The starting design was a 64-residue minibinder that sat with its second helix and neighbouring strands against its target, a bacterial nuclear transport factor 2 family protein.

Target sequence: MSSMEAVIDAVYEVISGPKDQKRDWNRMRSLFVPGARLISVHAGKDGASEARVMSVEDYIRLAQPLMEKDGFFERESHRTVDRYGGIAQVFSTYESRHAAADAKPFQRGINSFQLLFDGHRWWVVTIYWQGEHPDLPLPKQYGG

Starting binder: EEEEEELEEEVLEIAEEYLKELGETPEDFVFNDNYVQFTTDNGDIYYYDDGEIIDEEDLWEYLQ

In silico complex, binder last:
């Protein structure tokens, strides 16, 4: 992954596919540093924000049955980037569809990427995200 | 074989205990390489992961 754009695009590409298609999870693994985290932020039972912290293997194990059962396509609709030397952070607004041709996504949200350039290539250190809902609309500045 | 049978017994016990308070019973189990899915008599879908039962709606919320 010689560019920041390439590694982000690869994450979206790897998880996308029709029902009954196994994703290239080895490619997924190759995008992340050892010890990387994938973190889902969602509303808990009391309405407060909670985080489910997953390893790359945790994510793969949990995602595989759902993505194969219903199909899942995710793509970026907006991006903002801050970079300093070998670190970067990216707010990447996403749209999720069960079929690529669906006119409207079933979900939008923001993926917060933490990225590392090691002098040779880019790596994902962490992605954490939160989905849009009626009480949390996407801000205009992030493509809302 | 022996490991699969032991896992299936463990999953059944945990699923029955979880569903007991909800008034549901587990029915069809799918055992795959990396996950276990089951349905209930109400048609609800659940996943078992490392001792935890997660309903399908919650699982989608965690992954998207």
């Amino acid at each position: 992954m010689s560019s920041m754009e390439a590694v982000i695009d690869a994450v979206y590409e790897v998880i996308s596919g029709p029902k009954d298609q196994k994703r290239d999870w080895n490619r997924m693994r190759s995008l992340f540093v050892p010890g990387a985290r994938l973190i889902s932020v969602h509303a808990g039972k009391d309405g407060a924000s909670e985080a489910r912290v997953m390893s790359v293997e945790d994510y793969i194990r949990l995602a595989q049955p759902l993505m194969e059962k219903d199909g899942f396509f995710e793509r970026e609709s907006h991006r903002t980037v801050d970079r300093y030397g070998g670190i970067a952070q990216v707010f990447s607004t996403y749209e999720s569809r069960h079929a690529a041709a669906d006119a409207k996504p079933f979900q939008r949200g923001i993926n917060s990427f933490q990225l590392l350039f090691d002098g040779h290539r880019w790596w994902v250190v962490t992605i954490y995200w939160q989905g849009e809902h009626p009480d949390l609309p996407l801000p205009k500045q992030y493509g809302g | 074989e022996e490991e699969e049978e032991e896992l299936e017994e463990e999953v059944l016990e945990i699923a029955e205990e979880y569903l007991k308070e909800l008034g549901e019973t587990p029915e069809d189990f799918v055992f795959n390489d990396n996950y276990v899915q089951f349905t209930t008599d109400n048609g609800d879908i659940y996943y078992y992961d490392d001792g935890e039962i997660i309903d399908e709606e919650d699982l989608w919320e965690y992954l998207q």

Every structure and binding effect here was predicted by computer, and none was measured.

The binder's Leu59, Trp60 and Leu63 covered a hydrophobic patch around target Leu62 and Leu66. Nearby, its acidic side chains paired with target Arg52, Arg61 and Lys69, while its tail made backbone hydrogen bonds to target Ser40, Tyr59 and Tyr94. Each step began from the best design so far, which we'll call the baseline, and every swap was in the binder.

## Step 1: L59Y and W60M

Binder Leu59 lay against target Leu62 and Leu66, and Trp60 against target Leu66, Asp70, Phe72 and His98. Swapping both was expected to hurt binding. No reliable pose emerged; perhaps tyrosine crowded the patch, or methionine could not replace a broad ring.

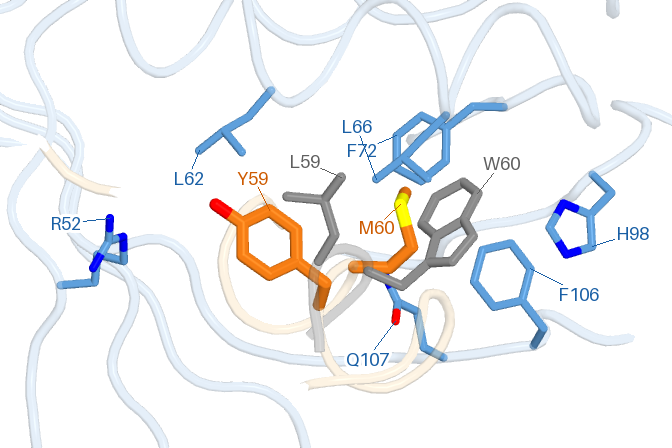
L59Y and W60M near target Leu62, Leu66, Phe72 and His98, with old side chains gray, new ones orange and target residues blue. Only one of the repeated predictions is pictured each time, with dashes for its possible hydrogen bonds; the discussion ignores those that don't recur across predictions.

## Step 2: D49W and L59F

Here aromatic rings replaced binder Leu59, on the leucine patch, and Asp49, which paired with target Arg61 and touched Leu62. By the score, the result was inferior. Its placement was uncertain, though a ring at binder position 59 was again a suspect.

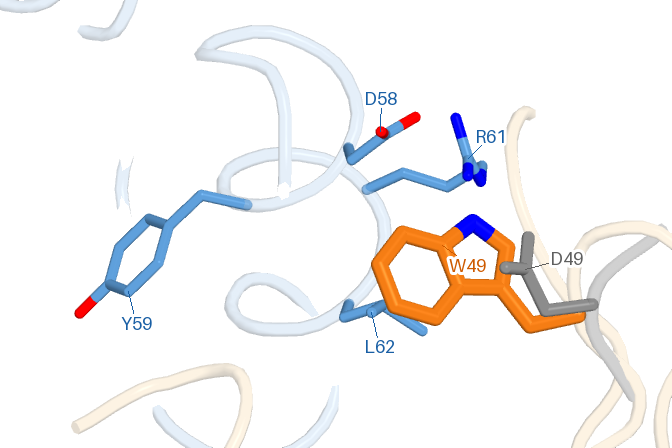
D49W, laid onto the earlier pose, near target Asp58, Arg61 and Leu62.

## Step 3: E52M and L63M

Binder Glu52 formed a salt bridge with target Arg52, while Leu63 nestled among target Tyr59, Leu62, Ala63 and Leu66. Two methionines in their place were expected to hurt. With no dependable pose, either the lost charge or the altered shape could have been responsible.

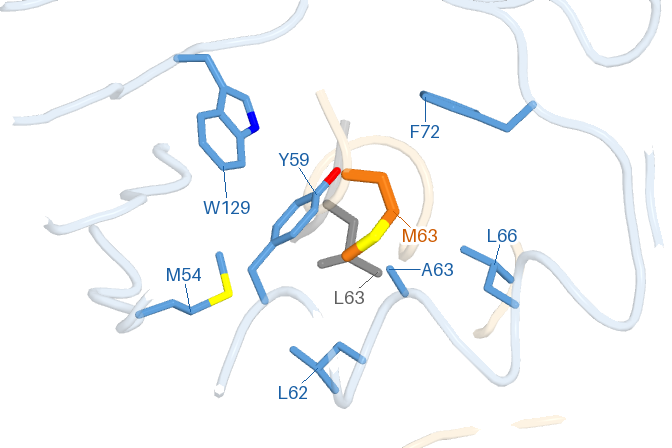
L63M among target Tyr59, Leu62, Ala63 and Leu66.

## Step 4: Y35K, Y47H and L63A

Both binder tyrosines rested on target Pro65, and Tyr47 shared target Leu66 with binder Leu63. The triple swap scored as inferior and could not be placed reliably. It probably gave up too much hydrophobic surface, although we cannot single out one swap.

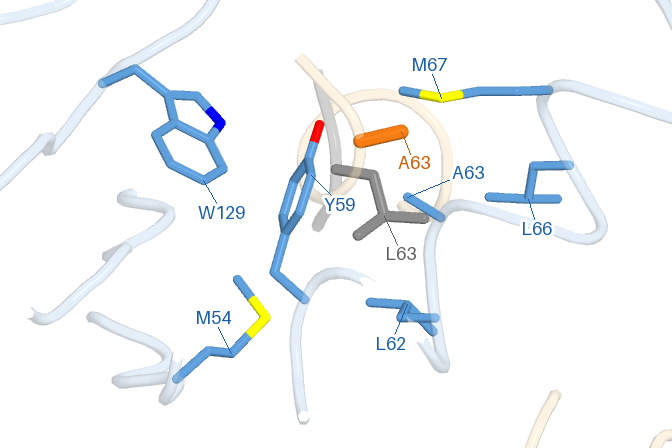
L63A facing target Tyr59, Leu62, Ala63 and Leu66.

## Step 5: I45F and E61R

Binder Ile45 grazed target Lys69; Glu61 touched target His42 and made a backbone hydrogen bond to Ser40. The swaps were expected to make little difference, and the baseline stayed. The new arginine still touched His42, and the phenylalanine found no steady partner, suggesting that neither side chain was decisive.

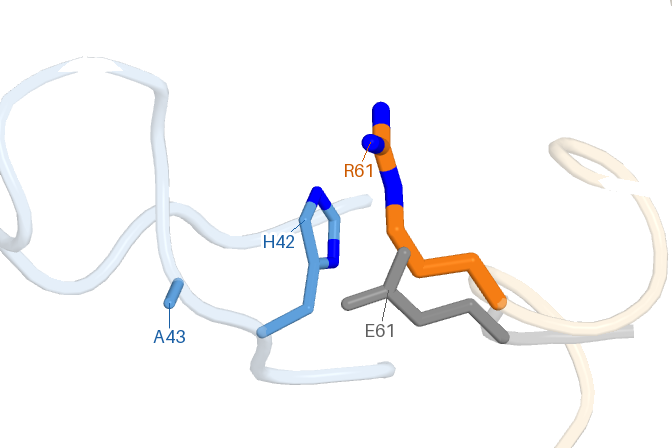
E61R beside target His42 and Ala43.

## Step 6: N34D and Y62R

Binder Asn34 only brushed target Arg61 and Gln64, whereas Tyr62 leaned on target His42 and Arg52, with a backbone bond to Ser40. This pair came out inferior by the score. There was no trustworthy pose, but arginine near target Arg52 might have brought repulsion.

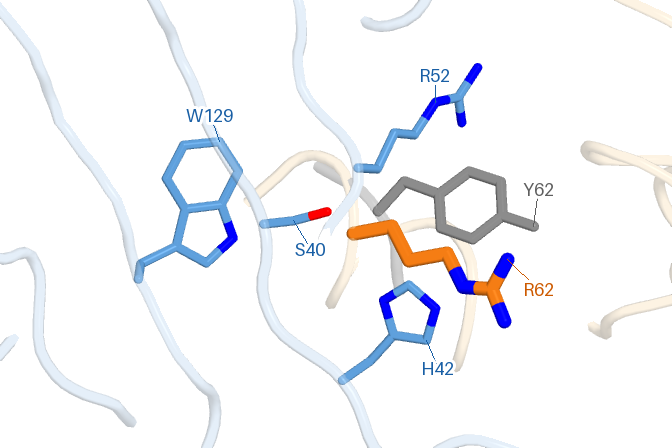
Y62R near target Ser40, His42, Arg52 and Trp129.

## Step 7: E56P and Q64W

Binder Glu56 touched target Leu66 and paired with Lys69, close to the like-charged Asp70. The binder's terminal Gln64 met target Tyr94, Phe106 and Gln107. The score came out about level, so neither swap was kept. In a shifted pose, tryptophan reached target Val11, Ile15, Ile127 and Trp129 and hydrogen-bonded to Glu74 and Asn111. But salt bridges to target Arg52, Arg61 and Lys69 disappeared, plausibly cancelling that gain.

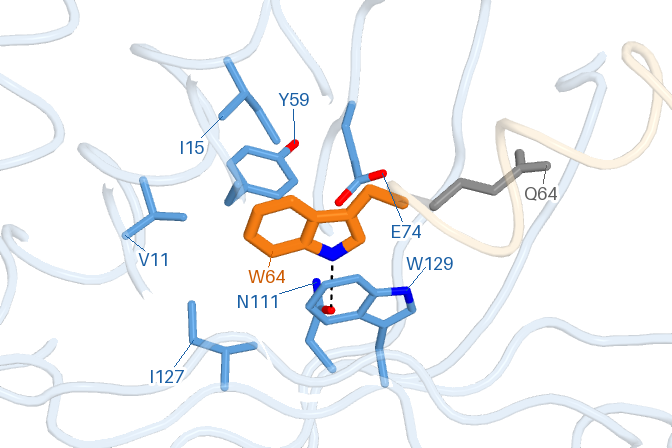
Q64W among target Val11, Ile15, Glu74, Asn111 and Trp129.

## Step 8: V30D, D44N and D49W

Binder Val30 and Asp44 had no steady partners, and Asp49 held its salt bridge to target Arg61. Together the swaps were expected to help, and all three entered the baseline.

The pose shifted, with Trp49 lying against target Arg52, Met54 and Leu62 and making a backbone bond to Arg52. Binder Asp30 skimmed target Arg61, Asn44 stayed free, and binder Asn32 and Asp33 gained hydrogen bonds, to target Arg61 and to Ser55 and Asp58 respectively. The broad ring may have favored this new seating, though its contribution was not isolated.

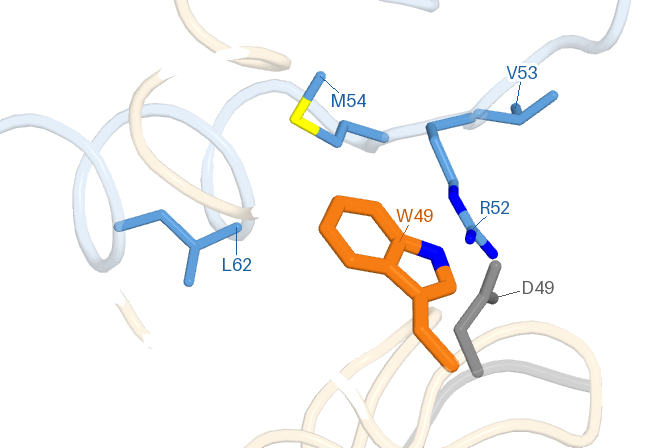
D49W near target Arg52, Met54 and Leu62, with the old binder laid onto the new pose.

## Step 9: Y62I

Binder Tyr62 still rested on target His42 and Arg52. Isoleucine scored about the same and was not adopted. It lost His42 but retained Arg52 and the backbone bond to target Ser40, so the ring appeared dispensable.

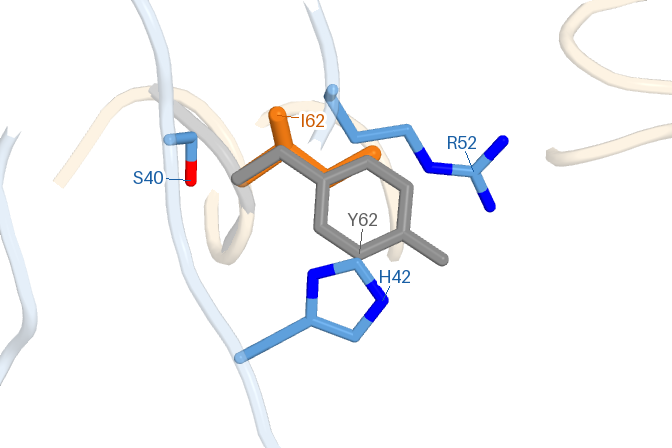
Y62I beside target Ser40, His42 and Arg52.

## Step 10: L59E and L63F

Binder Leu59 covered target Leu62 and Leu66, and Leu63 now met target Met54, Tyr59, Leu62 and Ala63. Replacing them was expected to hurt. No convincing pose remained, possibly because a charge suited the greasy patch poorly, or because phenylalanine was too bulky.

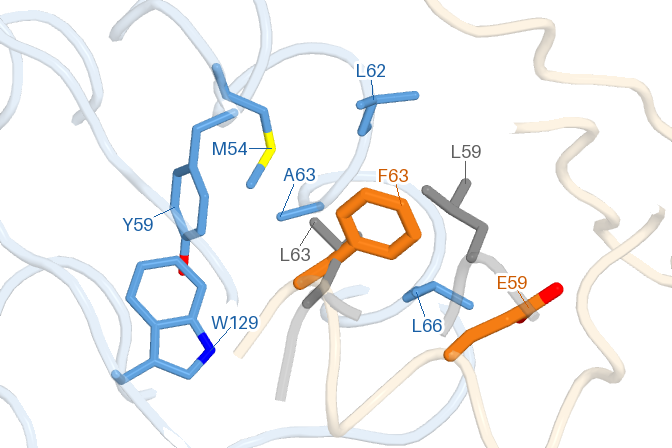
L59E and L63F near target Met54, Tyr59, Leu62 and Leu66.

## Step 11: Y35L and D50E

In the binder's loops, Tyr35 lay on target Asp58 and Leu62, and Asp50 paired with target Arg52. The score rated this variant inferior, and its pose was unresolved. Since the charge was preserved, the missing ring or the longer acid may have mattered.

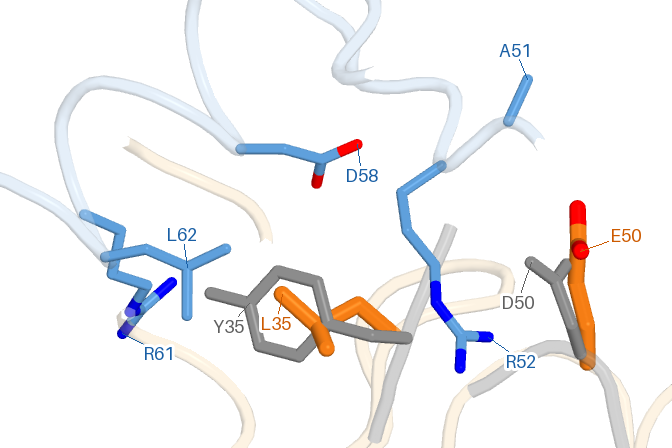
Y35L and D50E, laid onto the earlier pose, near target Arg52, Asp58 and Leu62.

## Step 12: Y35K and D50Y

These swaps replaced the same ring over target Leu62 and the same acid beside target Arg52. They too were expected to hurt. Without a reliable pose, we can only suspect the loss of aromatic packing, the salt bridge, or both.

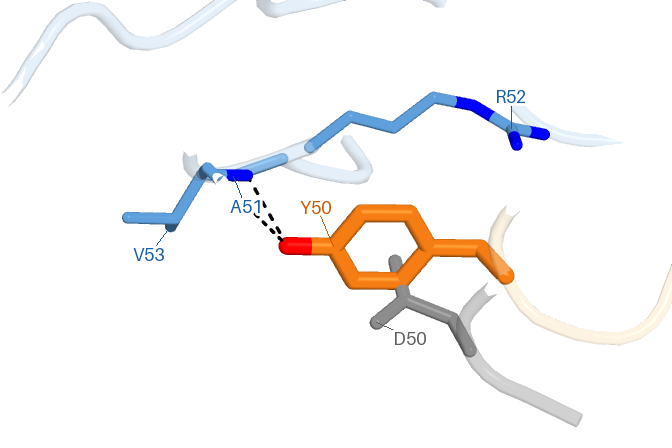
D50Y beside target Ala51, Arg52 and Val53.

## Step 13: N34E

In the baseline's pose, binder Asn34 touched target Val53 and hydrogen-bonded to Asp58 through both backbone and side chain. Glutamate alone was inferior by the score. The model could not settle on a pose; a longer, negative side chain probably sat badly beside that aspartate.

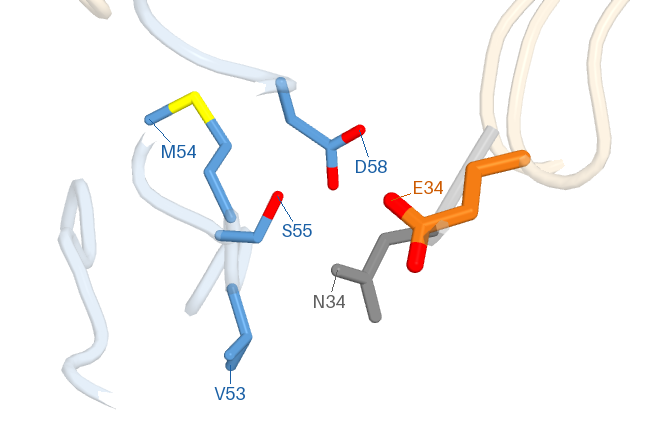
N34E near target Val53, Ser55 and Asp58.

## Step 14: Y35F

This swap removed just the hydroxyl from binder Tyr35, which rested on target Asp58 and Leu62. It was expected to help and was carried forward. Phenylalanine kept both partners and added target Arg61, whose hydrogen bond passed from binder Asn32 to Gln37. The site seemingly preferred a ring without a polar tip.

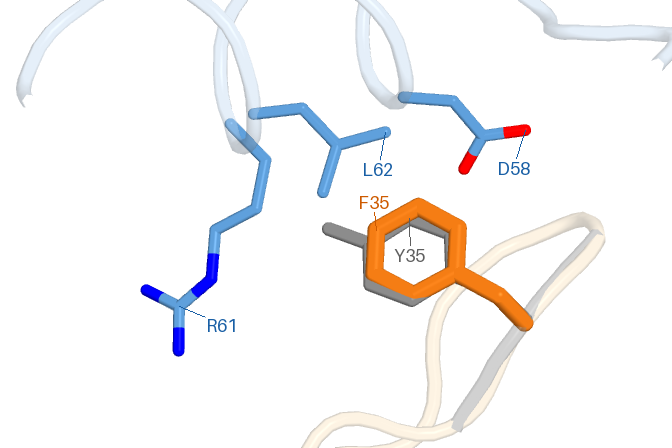
Y35F against target Asp58, Arg61 and Leu62.

## Step 15: N34L and I54L

Binder Asn34 hydrogen-bonded to target Asp58 and the backbone of Val53, while Ile54 scarcely reached target Arg52. By the score, the pair was far inferior. Leu34 merely touched Asp58, and neighbouring binder Asp33 lost its bonds to target Ser55 and Asp58. Leu54 remained peripheral, so the disrupted polar network was the likelier cause.

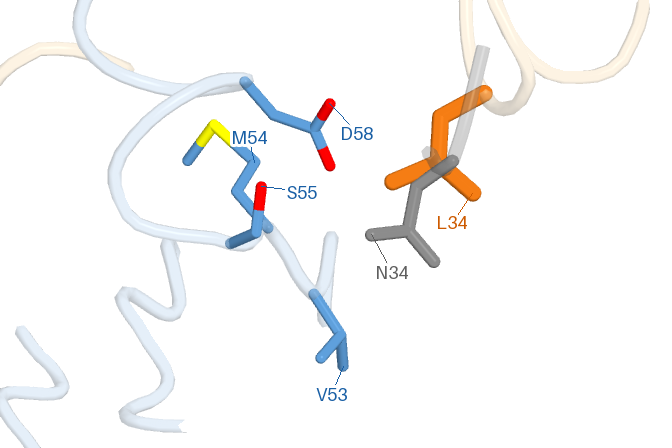
N34L near target Val53, Ser55 and Asp58.

## Step 16: L59I and Y62I

Binder Leu59 sat on the leucine patch, and Tyr62 touched target His42 and hydrogen-bonded to Arg52 and Ser40. The two isoleucines proved superior by the score and joined the baseline. Ile59 kept target Leu62 and Leu66; Ile62 still met target Arg52 and Ser40 and added a backbone bond to Trp129. Because Y62I alone had been neutral in an earlier baseline, the gain may have come from L59I or the combination.

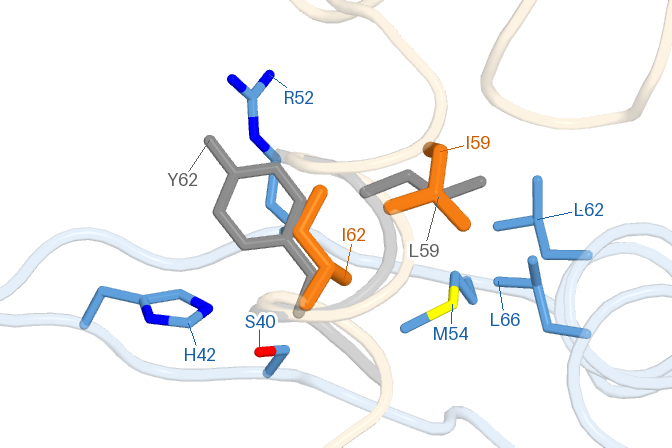
L59I and Y62I near target Ser40, Arg52, Leu62 and Leu66.

## Step 17: N34V and D50G

Binder Asn34 held target Val53 and Asp58, and Asp50 formed its salt bridge with target Arg52. These swaps were expected to hurt badly. Valine only touched Asp58, glycine made no lasting contact, and binder Asp33 again lost its hydrogen bonds. That repetition suggested that the asparagine organized its loop.

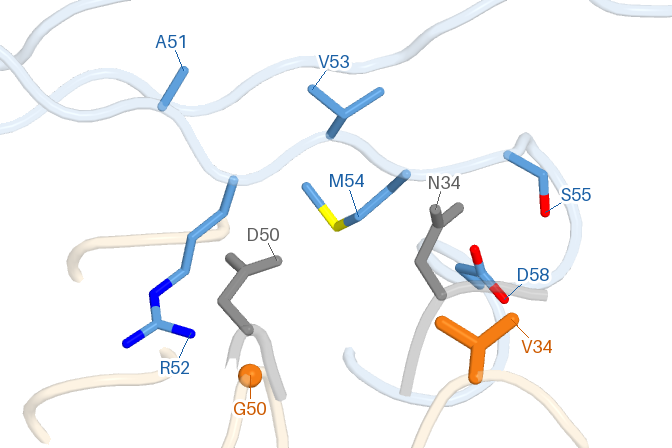
N34V and D50G near target Arg52, Val53, Ser55 and Asp58.

## Step 18: I54R, I59Q and L63Q

Binder Ile54 brushed target Arg52, while Ile59 and Leu63 between them covered target Tyr59, Leu62, Ala63 and Leu66. The variant scored as far inferior. It had no dependable pose, probably because polar amides matched the hydrophobic patch poorly, though the added positive charge could have contributed.

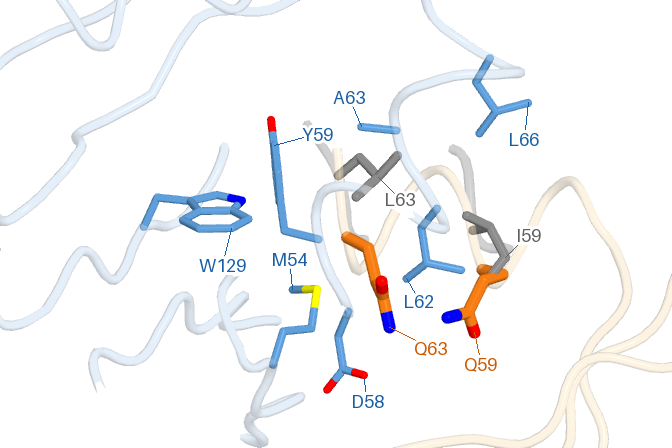
I59Q and L63Q, laid onto the earlier pose, near target Tyr59, Leu62, Ala63 and Leu66.

## Step 19: I54L and D55V

Binder Ile54 made only glancing contact with target Arg52, and Asp55 had no steady partner. The pair was superior by the score, and both swaps were kept. Neither new side chain gained a contact, so direct interactions did not explain the result. Next door, binder Glu56 regained target Leu66 and Lys69, perhaps through a local adjustment, while binder Gln37 lost its bond to target Arg61.

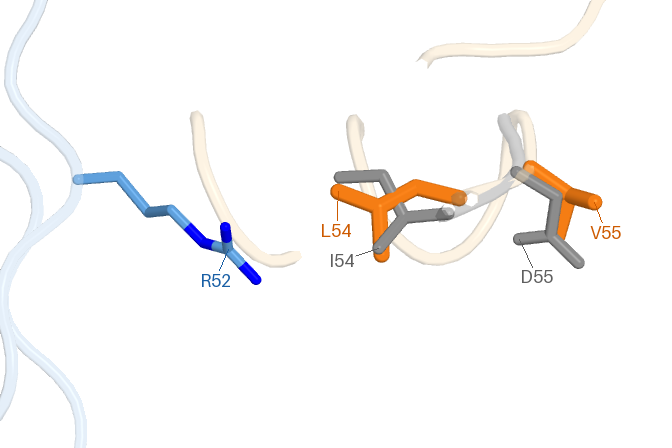
I54L and D55V with target Arg52.

## What this target wants

That last baseline was the best design, far superior to the start by the score and with a confidently predicted interface. It carried V30D, Y35F, D44N, D49W, I54L, D55V, L59I and Y62I.

Final binder: EEEEEELEEEVLEIAEEYLKELGETPEDFDFNDNFVQFTTDNGNIYYYWDGEILVEEDIWEILQ

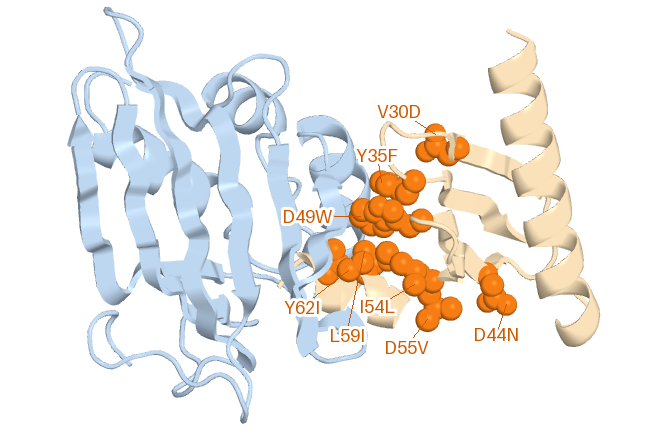
The final complex, with the target pale blue, the binder pale orange and side chains changed from the start as orange spheres.

So what should we take away? The predictions favored branched hydrophobic side chains, binder Ile59 and Leu63, over target Tyr59, Leu62 and Leu66, with binder Trp60 reaching target Phe72 and His98. Alongside them they favored aromatic rings: binder Phe35 against target Asp58, Arg61 and Leu62, and binder Trp49 against target Arg52, Met54 and Leu62.

The favored polar contacts came from binder Asp33 and Asn34, bonded to the target's Val53, Ser55 and Asp58, and from acids at binder positions 30, 50, 52 and 56 facing the target's basic residues. Binder positions 62 and 64 supplied backbone hydrogen bonds and allowed some side-chain variety.

The predictions disfavored every replacement tried for binder Asn34, whether acidic or hydrophobic. They also disfavored designs with aromatic or polar residues at binder position 59, no ring at 35, or changes to Asp50 or Leu63, although those warnings all came from swaps made in combination.